Scientist: This site on a sigma-70 family RNA polymerase sigma factor asks a binder to cover exposed hydrophobic side chains, on both helix and loop, while accommodating the charged residues beside them.

The target sequence is: MADPMTMSRLKAYRRNASAIEDIKAELSGKYVADSISVCTPPSYTPHSTRIDGFLPSGDTLSLLCEQARLEREQRSVEEFIKGIEDYQTRRMFVLKFIKGKTYLQIAMQVSGGRMSESGVRMKIQRYLQEK

The starting minibinder, 92 residues long, is: SMKEKEDFLKEVLAEKGMTLSVEKLSEGIYRLFVNFKGKVKEHEITMKNGILYMPEAVKEIKKIAEENGLNAQFLIIISQHIVLDMVAQLEQ

Predicted structure:
Amino acid sequence: MADPMTMSRLKAYRRNASAIEDIKAELSGKYVADSISVCTPPSYTPHSTRIDGFLPSGDTLSLLCEQARLEREQRSVEEFIKGIEDYQTRRMFVLKFIKGKTYLQIAMQVSGGRMSESGVRMKIQRYLQEK
Amino acid sequence: SMKEKEDFLKEVLAEKGMTLSVEKLSEGIYRLFVNFKGKVKEHEITMKNGILYMPEAVKEIKKIAEENGLNAQFLIIISQHIVLDMVAQLEQ
């Protein structure tokens, strides 16, 4: 049985997306697929030398695992929202948790103001309680 | 632990459709099998002074990633760590 979707997990979506991009940037700065700078003795003056070798790093392993964990979590959130059958409810979840809109903005976008912001909040909360 | 992290990354790679295996051919020389969604290709790889060399396999993994909309650098780095661990296990 899959773990239940919660408000906490949904609220973390945008923060997790930012964390993934930060990890990608850090990994890109550590490795170049087809070139490495090599220092030679005795001067240790850098010479640009192409080496097709891999030198392991423990910090990189931890970053890879964290990126993979976050991406798995993001897929879980996205599949949950995609699986919401009611169009209006699905749109509310996308606007709130993927796009980061306020409840007031959602009320205006979804109903033209006919639904209050507290009405939007309650609909989202009730959907999560029933699931 | 490092073992738990490497096992996790093997799981992640398998979710994307890729599994890796290695056999020893001689001292410092190994054969890597890259299985992607049932299609297996083999590459000769070497280990010298703690440095792993798998340039043709890297080219293949890059091509696979690009053709399937995956992050090539991420997939290459994961694969290199897994292969290094497999080679280390063969040497004990």
């Amino acid at each position: 049985m899959a773990d239940p979707m919660t408000m906490s997990r949904l609220k973390a979506y945008r923060r997790n997306a930012s964390a993934i991009e930060d990890i990608k940037a850090e990994l890109s700065g550590k490795y170049v697929a087809d070139s490495i700078s090599v220092c030679t003795p005795p001067s240790y003056t850098p010479h640009s030398t192409r080496i097709d070798g891999f030198l392991p790093s423990g910090d990189t392993l931890s970053l890879l695992c964290e990126q993979a964990r976050l991406e798995r979590e993001q897929r879980s959130v996205e599949e949950f929202i995609k699986g919401i059958e009611d169009y209006q409810t699905r749109r509310m979840f996308v606007l709130k948790f993927i796009k980061g809109k306020t409840y007031l903005q959602i009320a205006m976008q979804v109903s033209g103001g006919r639904m209050s912001e507290s009405g939007v909040r309650m609909k989202i909360q009730r959907y999560l309680q029933e699931k | 632990s490092m073992k738990e992290k490497e096992d996790f990354l093997k799981e992640v790679l398998a979710e994307k459709g890729m599994t890796l295996s290695v056999e020893k051919l001689s001292e410092g020389i190994y054969r890597l099998f890259v299985n992607f969604k049932g299609k297996v290709k083999e590459h000769e790889i070497t280990m010298k002074n703690g440095i792993l060399y798998m340039p043709e396999a890297v080219k293949e993994i890059k091509k696979i990633a690009e053709e399937n909309g995956l992050n090539a650098q991420f997939l290459i780095i994961i694969s290199q760590h897994i292969v290094l661990d497999m080679v280390a296990q063969l040497e004990q």

How do they fit together?

Colleague: All the structures and binding effects we discuss are inferred by computation, not measured. The binder's first helix lies along target Leu61, Cys65 and Ala68 and reaches Arg72 and Arg75. Its third helix covers target Tyr31, Leu64, Phe54 and Pro56, and its fourth strand runs beside the target's Phe54 loop. Each mutant is built on and compared with the baseline, the best design so far.

Scientist: What happens to binding in the Leu52Ile/Tyr53Arg mutant?

Colleague: It likely stays put, so the baseline stands. In the binder's fourth strand, Leu52 touches target Phe54 and shares a backbone hydrogen bond with it, while Tyr53 lies against target Asp52 and Gly53. The mutant shifts position, with Ile52 grazing target Ser37 and Val38 and Arg53 finding no lasting partner. The contacts don't explain why this costs so little.

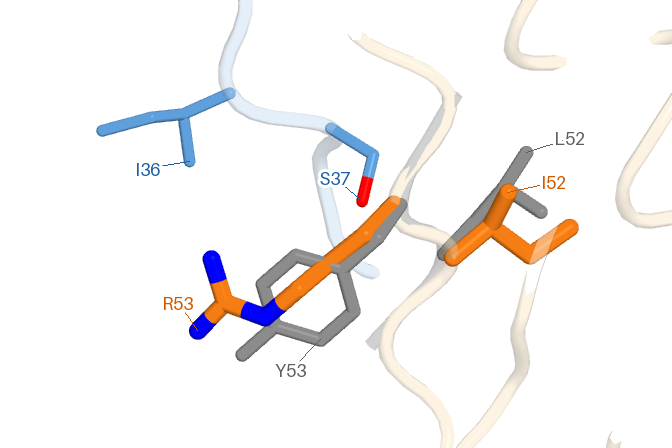
Leu52Ile/Tyr53Arg near target Ile36 and Ser37, with the old binder laid onto the new pose, old side chains gray, new ones orange and target residues blue. Here and below, any dashes link polar atoms that lie close in one sampled model; a bond that most other predictions lack is treated as absent in the text.

Scientist: Would Glu11Lys help or hurt the interaction?

Colleague: Hurt, by prediction, so it is dropped. Glu11, in the binder's first helix, forms a salt bridge with target Arg72, whereas lysine has no stable contact. Binder Glu15 also loses its bridge to target Arg75, and binder Phe8 leaves target Arg69. A positive charge probably suits this arginine-rich stretch poorly.

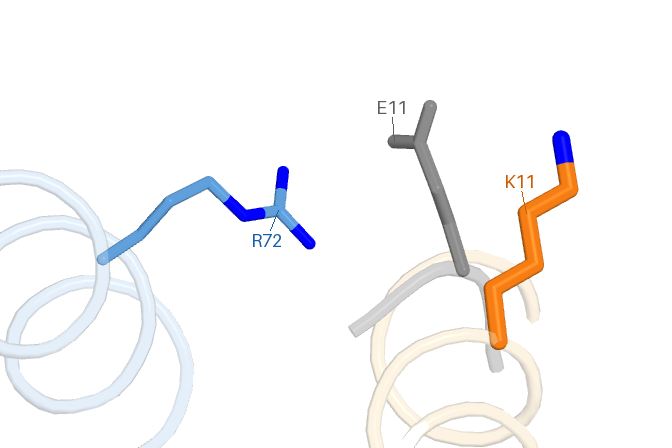
Glu11Lys with target Arg72.

Scientist: Is Ile77Leu something I'd regret ordering, binding-wise?

Colleague: No, predicted binding improves, and this becomes the baseline. Ile77, in the binder's third helix, rests against target Tyr31 and Leu64. Leucine keeps those neighbours and also reaches target Leu27. Moving the branch farther from the backbone may fit this hydrophobic patch better, and leucine generally favors a helix more than isoleucine does.

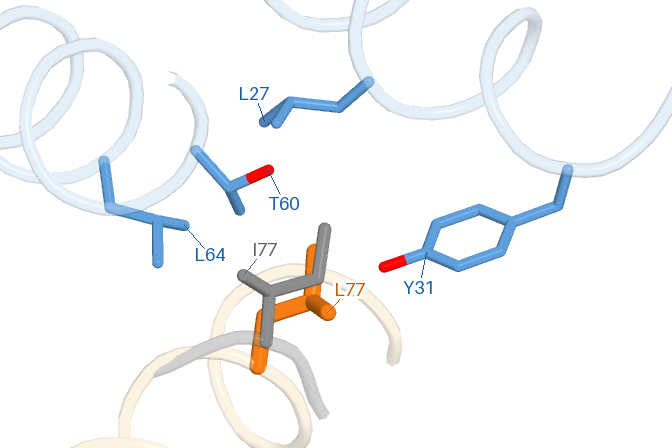
Ile77Leu with target Leu27, Tyr31, Thr60 and Leu64.

Scientist: What happens to binding with Leu52Lys?

Colleague: It likely stays about the same, and we keep leucine. The binder moves, and this strand position trades its backbone hydrogen bond and packing with target Phe54 for contact with the target's Ile51. Binder Ile51 and Tyr53 leave target Gly53, but binder Leu77 gains target Phe54 and binder His81 gains target Pro56, which may compensate.

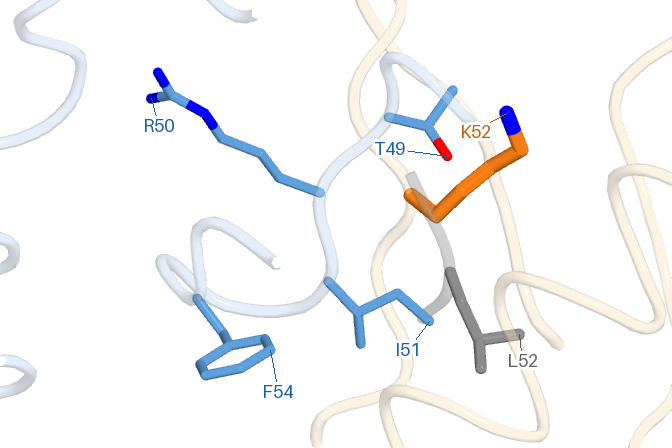
Leu52Lys with target Thr49, Arg50, Ile51 and Phe54.

Scientist: Would Glu15Tyr help or hurt?

Colleague: Neither, really, in the prediction, so Glu15 stays. This first-helix glutamate forms salt bridges with target Arg72 and Arg75. Tyrosine instead lies against Arg75 and hydrogen-bonds to it, plausibly a fair exchange for the lost charge pairing.

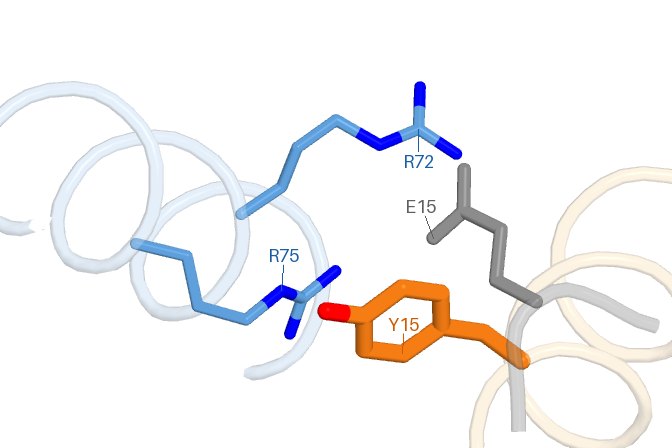
Glu15Tyr with target Arg72 and Arg75.

Scientist: Would I regret ordering Leu84Tyr?

Colleague: No, it is expected to bind better, and it joins Leu77 in the baseline. Either side chain, on the binder's third helix, meets target Phe54 and Pro56, but an aromatic ring may cover those rings more fully. Binder Ile51 also gains target Leu55, while binder His81 picks up target Pro56 and a hydrogen bond to the Ser57 backbone. Binder Leu77 loses touch with target Leu27.

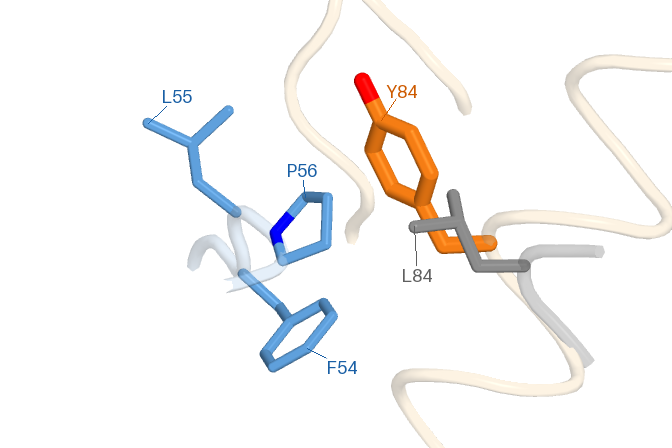
Leu84Tyr with target Phe54, Leu55 and Pro56.

Scientist: What does Phe74Asp do to binding?

Colleague: Likely very little, so it isn't kept. The ring, on the binder's third helix, covers target Leu64, Gln67 and Ala68. Aspartate instead forms a salt bridge with target Lys24 and a hydrogen bond with Gln67, though it sits near the target's negative Glu71. The polar gains may offset the lost packing.

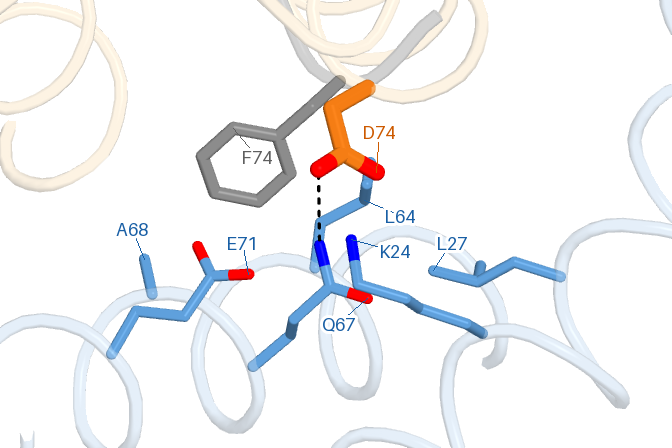
Phe74Asp with target Lys24, Leu27, Leu64, Gln67, Ala68 and Glu71.

Scientist: Would Phe74His/Gln80Phe help or hurt the interaction?

Colleague: Hurt, according to the prediction, and neither is carried forward. Both sit in the binder's third helix. His74 retains target Leu64, Gln67 and Ala68 and adds a hydrogen bond to the Leu64 backbone. Phe80 touches target Phe54, as glutamine does, but binder Leu52 loses its packing there. The new ring might crowd that spot, though the two mutations aren't separated.

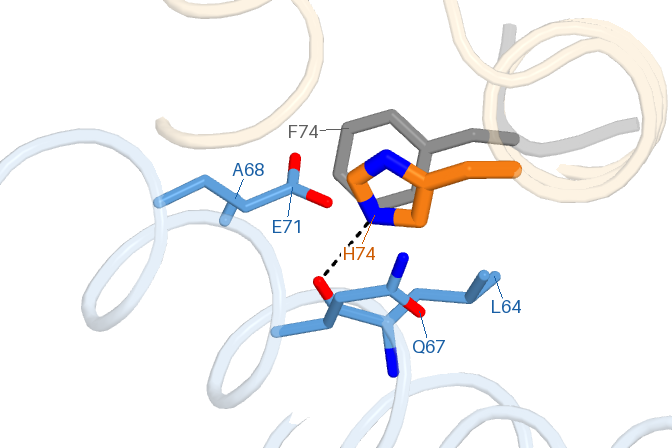
Phe74His with target Leu64, Gln67, Ala68 and Glu71.

Scientist: Is Phe8Trp/Gln80Thr an order I'd regret?

Colleague: Probably; computed binding gets far worse, so the baseline holds. In the binder's first helix, Trp8 meets the same target residues as phenylalanine: Cys65, Ala68, Arg69 and Arg72. Binder Thr80 still touches target Phe54. Binder Leu77 regains target Leu27, but binder Glu11 loses its salt bridge to target Arg72. These changes hardly explain so large a drop, and neither mutation can be blamed alone.

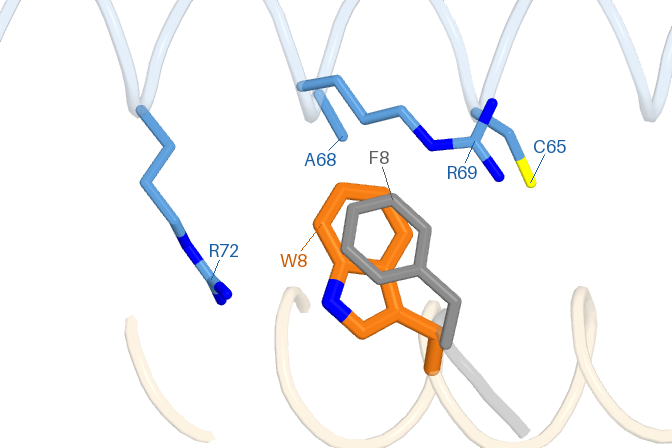
Phe8Trp with target Cys65, Ala68, Arg69 and Arg72.

Scientist: What happens to binding in the Asn71Asp/Ile78Ser mutant?

Colleague: It likely goes up, and both mutations enter the baseline. Asn71, in a binder loop, only grazes target Lys24; aspartate hydrogen-bonds to target Gln67, despite the like charge of target Glu71 nearby. In the binder's third helix, Ser78 keeps little of isoleucine's contact with target Leu64. Binder Gln73 exchanges its hydrogen bond to target Ser28 for bonds to the backbones of Lys24 and Ser28, while binder Phe74 leaves target Gln67. The new hydrogen bonds may explain the gain, but credit belongs to the pair.

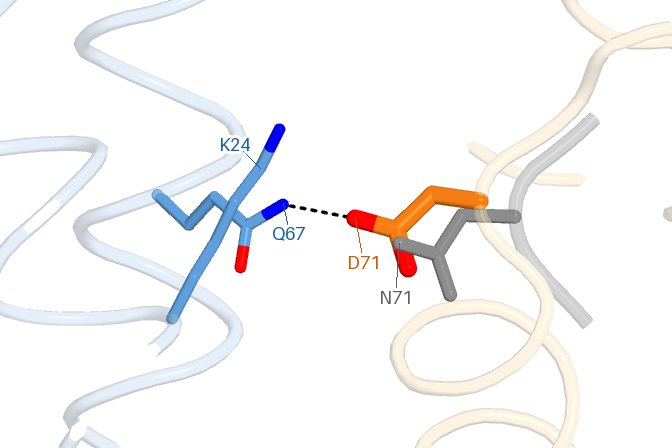
Asn71Asp with target Lys24 and Gln67.

Scientist: Would Leu9Tyr help or hurt?

Colleague: It is predicted to hurt, so leucine stays. Leu9, in the binder's first helix, nestles against target Leu64 and Cys65. Tyrosine touches these and Leu61, and hydrogen-bonds to the Leu61 and Cys65 backbones. However, binder Lys5 loses target Cys65 and binder Glu6 loses target Leu61. The larger ring may gain its contacts at its neighbours' expense.

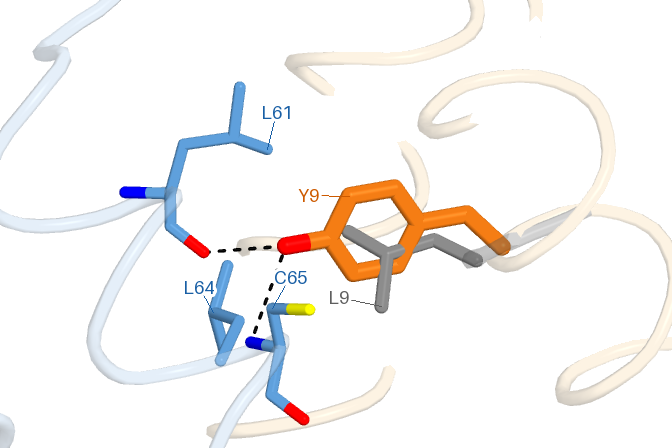
Leu9Tyr with target Leu61, Leu64 and Cys65.

Scientist: Would I regret Ile51Asn, binding-wise?

Colleague: Not really; modelled binding is about unchanged, and the baseline stays. Both residues, on the binder's fourth strand, lie against target Gly53 and Leu55, suggesting that this contact doesn't require a hydrophobic side chain.

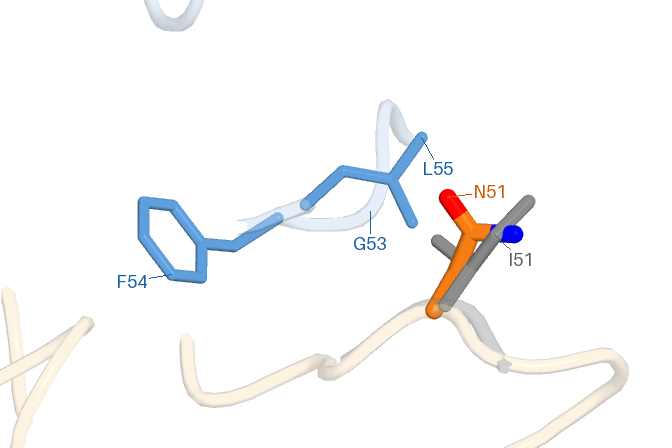
Ile51Asn with target Gly53, Phe54 and Leu55.

Scientist: How does binding respond to Glu15Asp/Leu52Met?

Colleague: It likely holds steady, so neither is adopted. The binder's shorter Asp15 keeps the salt bridge to target Arg72 but loses Arg75. Binder Met52 preserves leucine's packing and backbone hydrogen bond with target Phe54. The Arg75 bridge seems dispensable here.

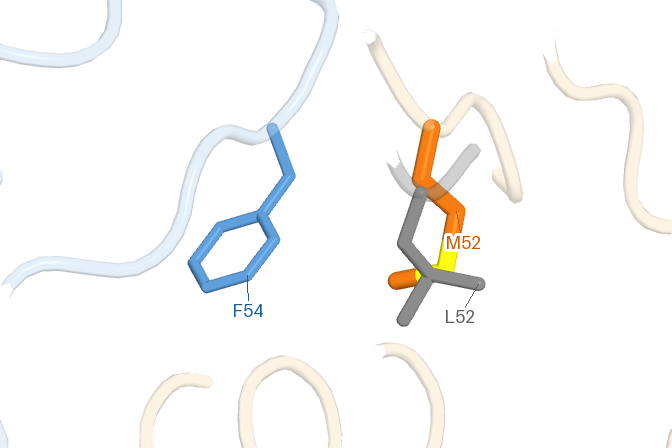
Leu52Met with target Phe54.

Scientist: Does Ile51Met help or hurt?

Colleague: Neither, as modelled, and the binder keeps Ile51. Methionine touches the same target residues, Gly53 and Leu55. With branched, polar and flexible side chains faring alike, this position looks permissive.

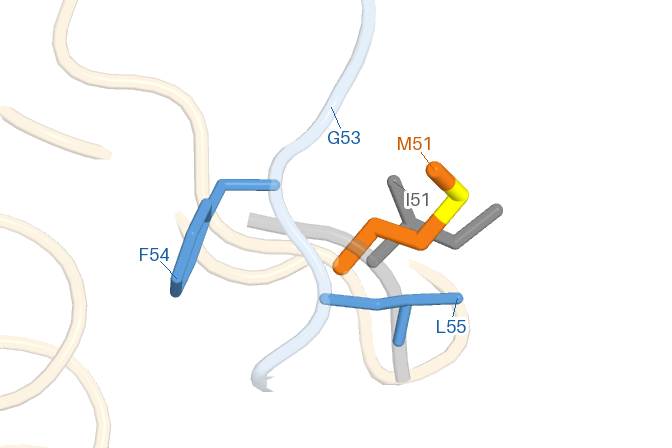
Ile51Met with target Gly53, Phe54 and Leu55.

Scientist: Is Met2Lys something I'd regret ordering?

Colleague: Not really; predicted binding is much the same, so Met2 remains. At the start of the binder's first helix, methionine leans on target Leu61, which lysine only brushes. That peripheral contact probably contributes little.

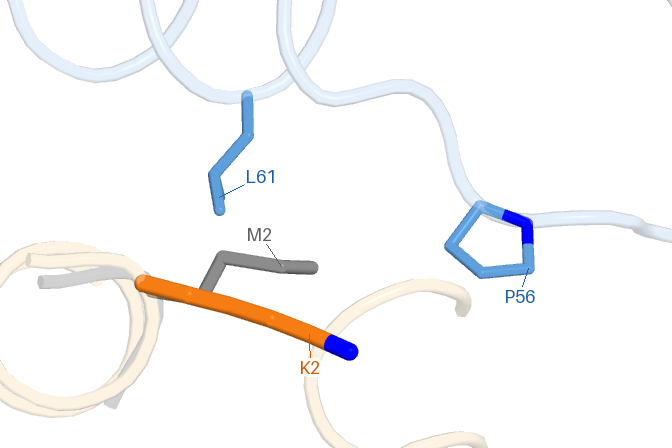
Met2Lys with target Pro56 and Leu61.

Scientist: What happens to binding with Phe8Glu?

Colleague: It likely stays put, as does the baseline. The binder's ring spans target Cys65, Ala68, Arg69 and Arg72; glutamate retains Cys65 and forms a salt bridge with Arg69. Binder Lys5 now touches target Ser62 without hydrogen-bonding, and binder Glu11 loses its bridge to target Arg72. Losing that bridge is therefore not always costly, perhaps because the new one substitutes.

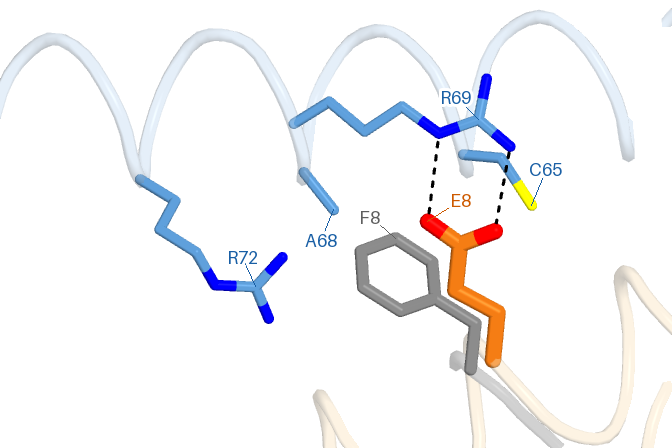
Phe8Glu with target Cys65, Ala68, Arg69 and Arg72.

Scientist: Would Leu52Lys help or hurt on the present baseline?

Colleague: Neither, by prediction, so leucine remains. This time the binder's lysine preserves both the packing and the backbone hydrogen bond with target Phe54. That bond needs no particular side chain, and lysine's hydrocarbon stem may stand in for leucine.

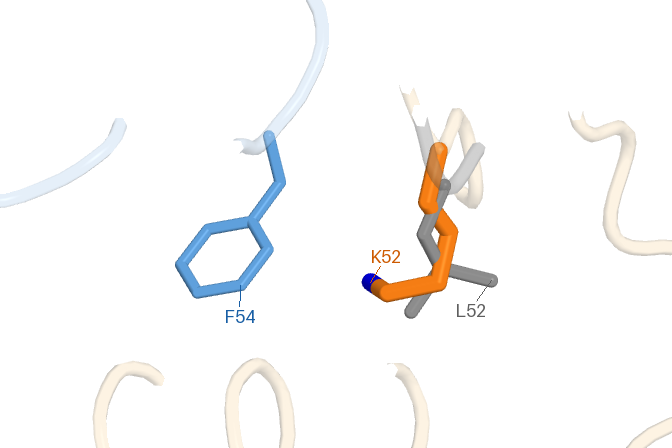
Leu52Lys with target Phe54.

Scientist: Would I be sorry to order Met2Glu/Ile76Lys?

Colleague: Not really; binding is expected to be similar, and the pair is left out. Binder Glu2 keeps methionine's contact with target Leu61, and Lys76, in the binder's third helix, keeps isoleucine's with target Tyr31. Their carbon chains may supply the contact while their charged tips stay in water.

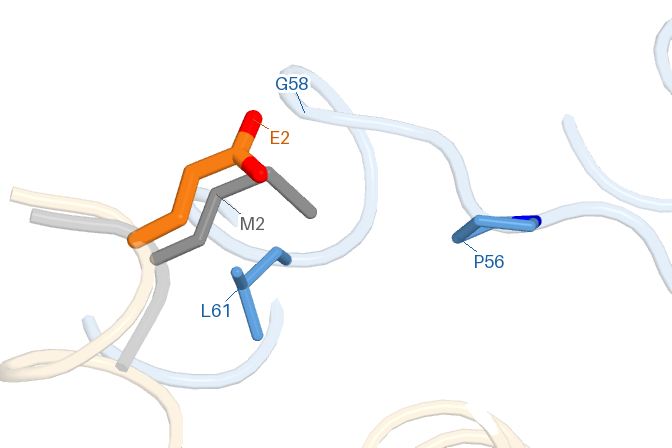
Met2Glu with target Pro56, Gly58 and Leu61.

Scientist: What happens to binding in the His81Asn mutant?

Colleague: It likely stays level, so histidine is retained. From the binder's third helix, His81 touches target Phe54, Pro56, Thr60 and Leu61 and hydrogen-bonds to the Ser57 backbone. Asparagine keeps only Phe54 and Leu61, and binder Ile51 loses target Leu55. The contacts leave this tolerance unexplained.

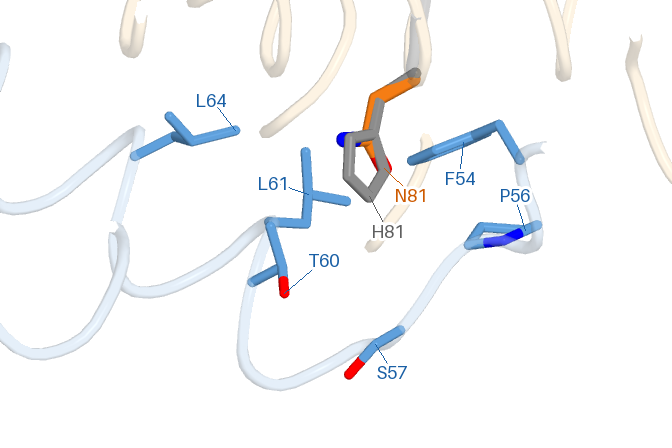
His81Asn with target Phe54, Pro56, Ser57, Thr60, Leu61 and Leu64.

Scientist: Which design comes out best overall?

Colleague: The one carrying Asn71Asp/Ile77Leu/Ile78Ser/Leu84Tyr. It is predicted to bind far better than the start, with a confidently modelled interface.

Its sequence is: SMKEKEDFLKEVLAEKGMTLSVEKLSEGIYRLFVNFKGKVKEHEITMKNGILYMPEAVKEIKKIAEENGLDAQFLILSSQHIVYDMVAQLEQ

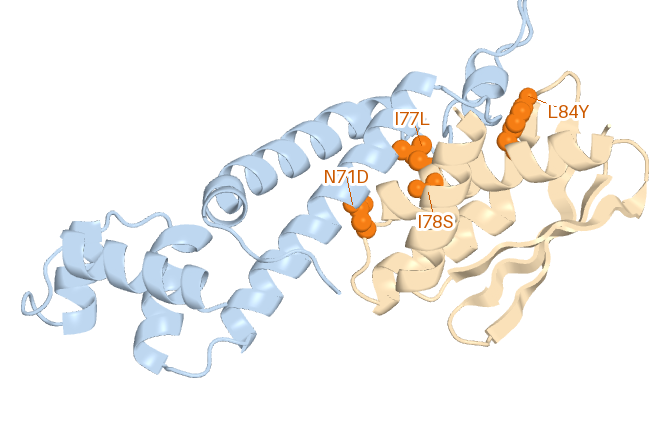
The whole final complex, with the target pale blue, the binder pale orange and side chains that differ from the start as orange spheres.

Scientist: So what does this target want from a binder?

Colleague: On the binder's third helix, the predictions favor leucine at 77 against target Leu27, Tyr31 and Leu64, and tyrosine at 84 against target Phe54 and Pro56. They favor binder Asp71 and Ser78 together, with hydrogen bonds from Asp71 to target Gln67 and from binder Gln73 to the target backbone. On the first helix, they prefer compact Leu9 against target Leu64 and Cys65, and acidic Glu11 facing target Arg72.

Binder position 52 pairs its backbone with target Phe54 and accepts several side chains. Binder positions 2, 15, 51, 76 and 81 also tolerate the replacements tried, and 8 and 74 can each trade a ring for an acid that finds a positive partner.

The predictions argue against lysine at binder position 11, tyrosine at 9, Phe74His/Gln80Phe and especially Phe8Trp/Gln80Thr. Both pairs replace binder Gln80, so keeping it beside target Phe54 is prudent, although its own contribution is never isolated.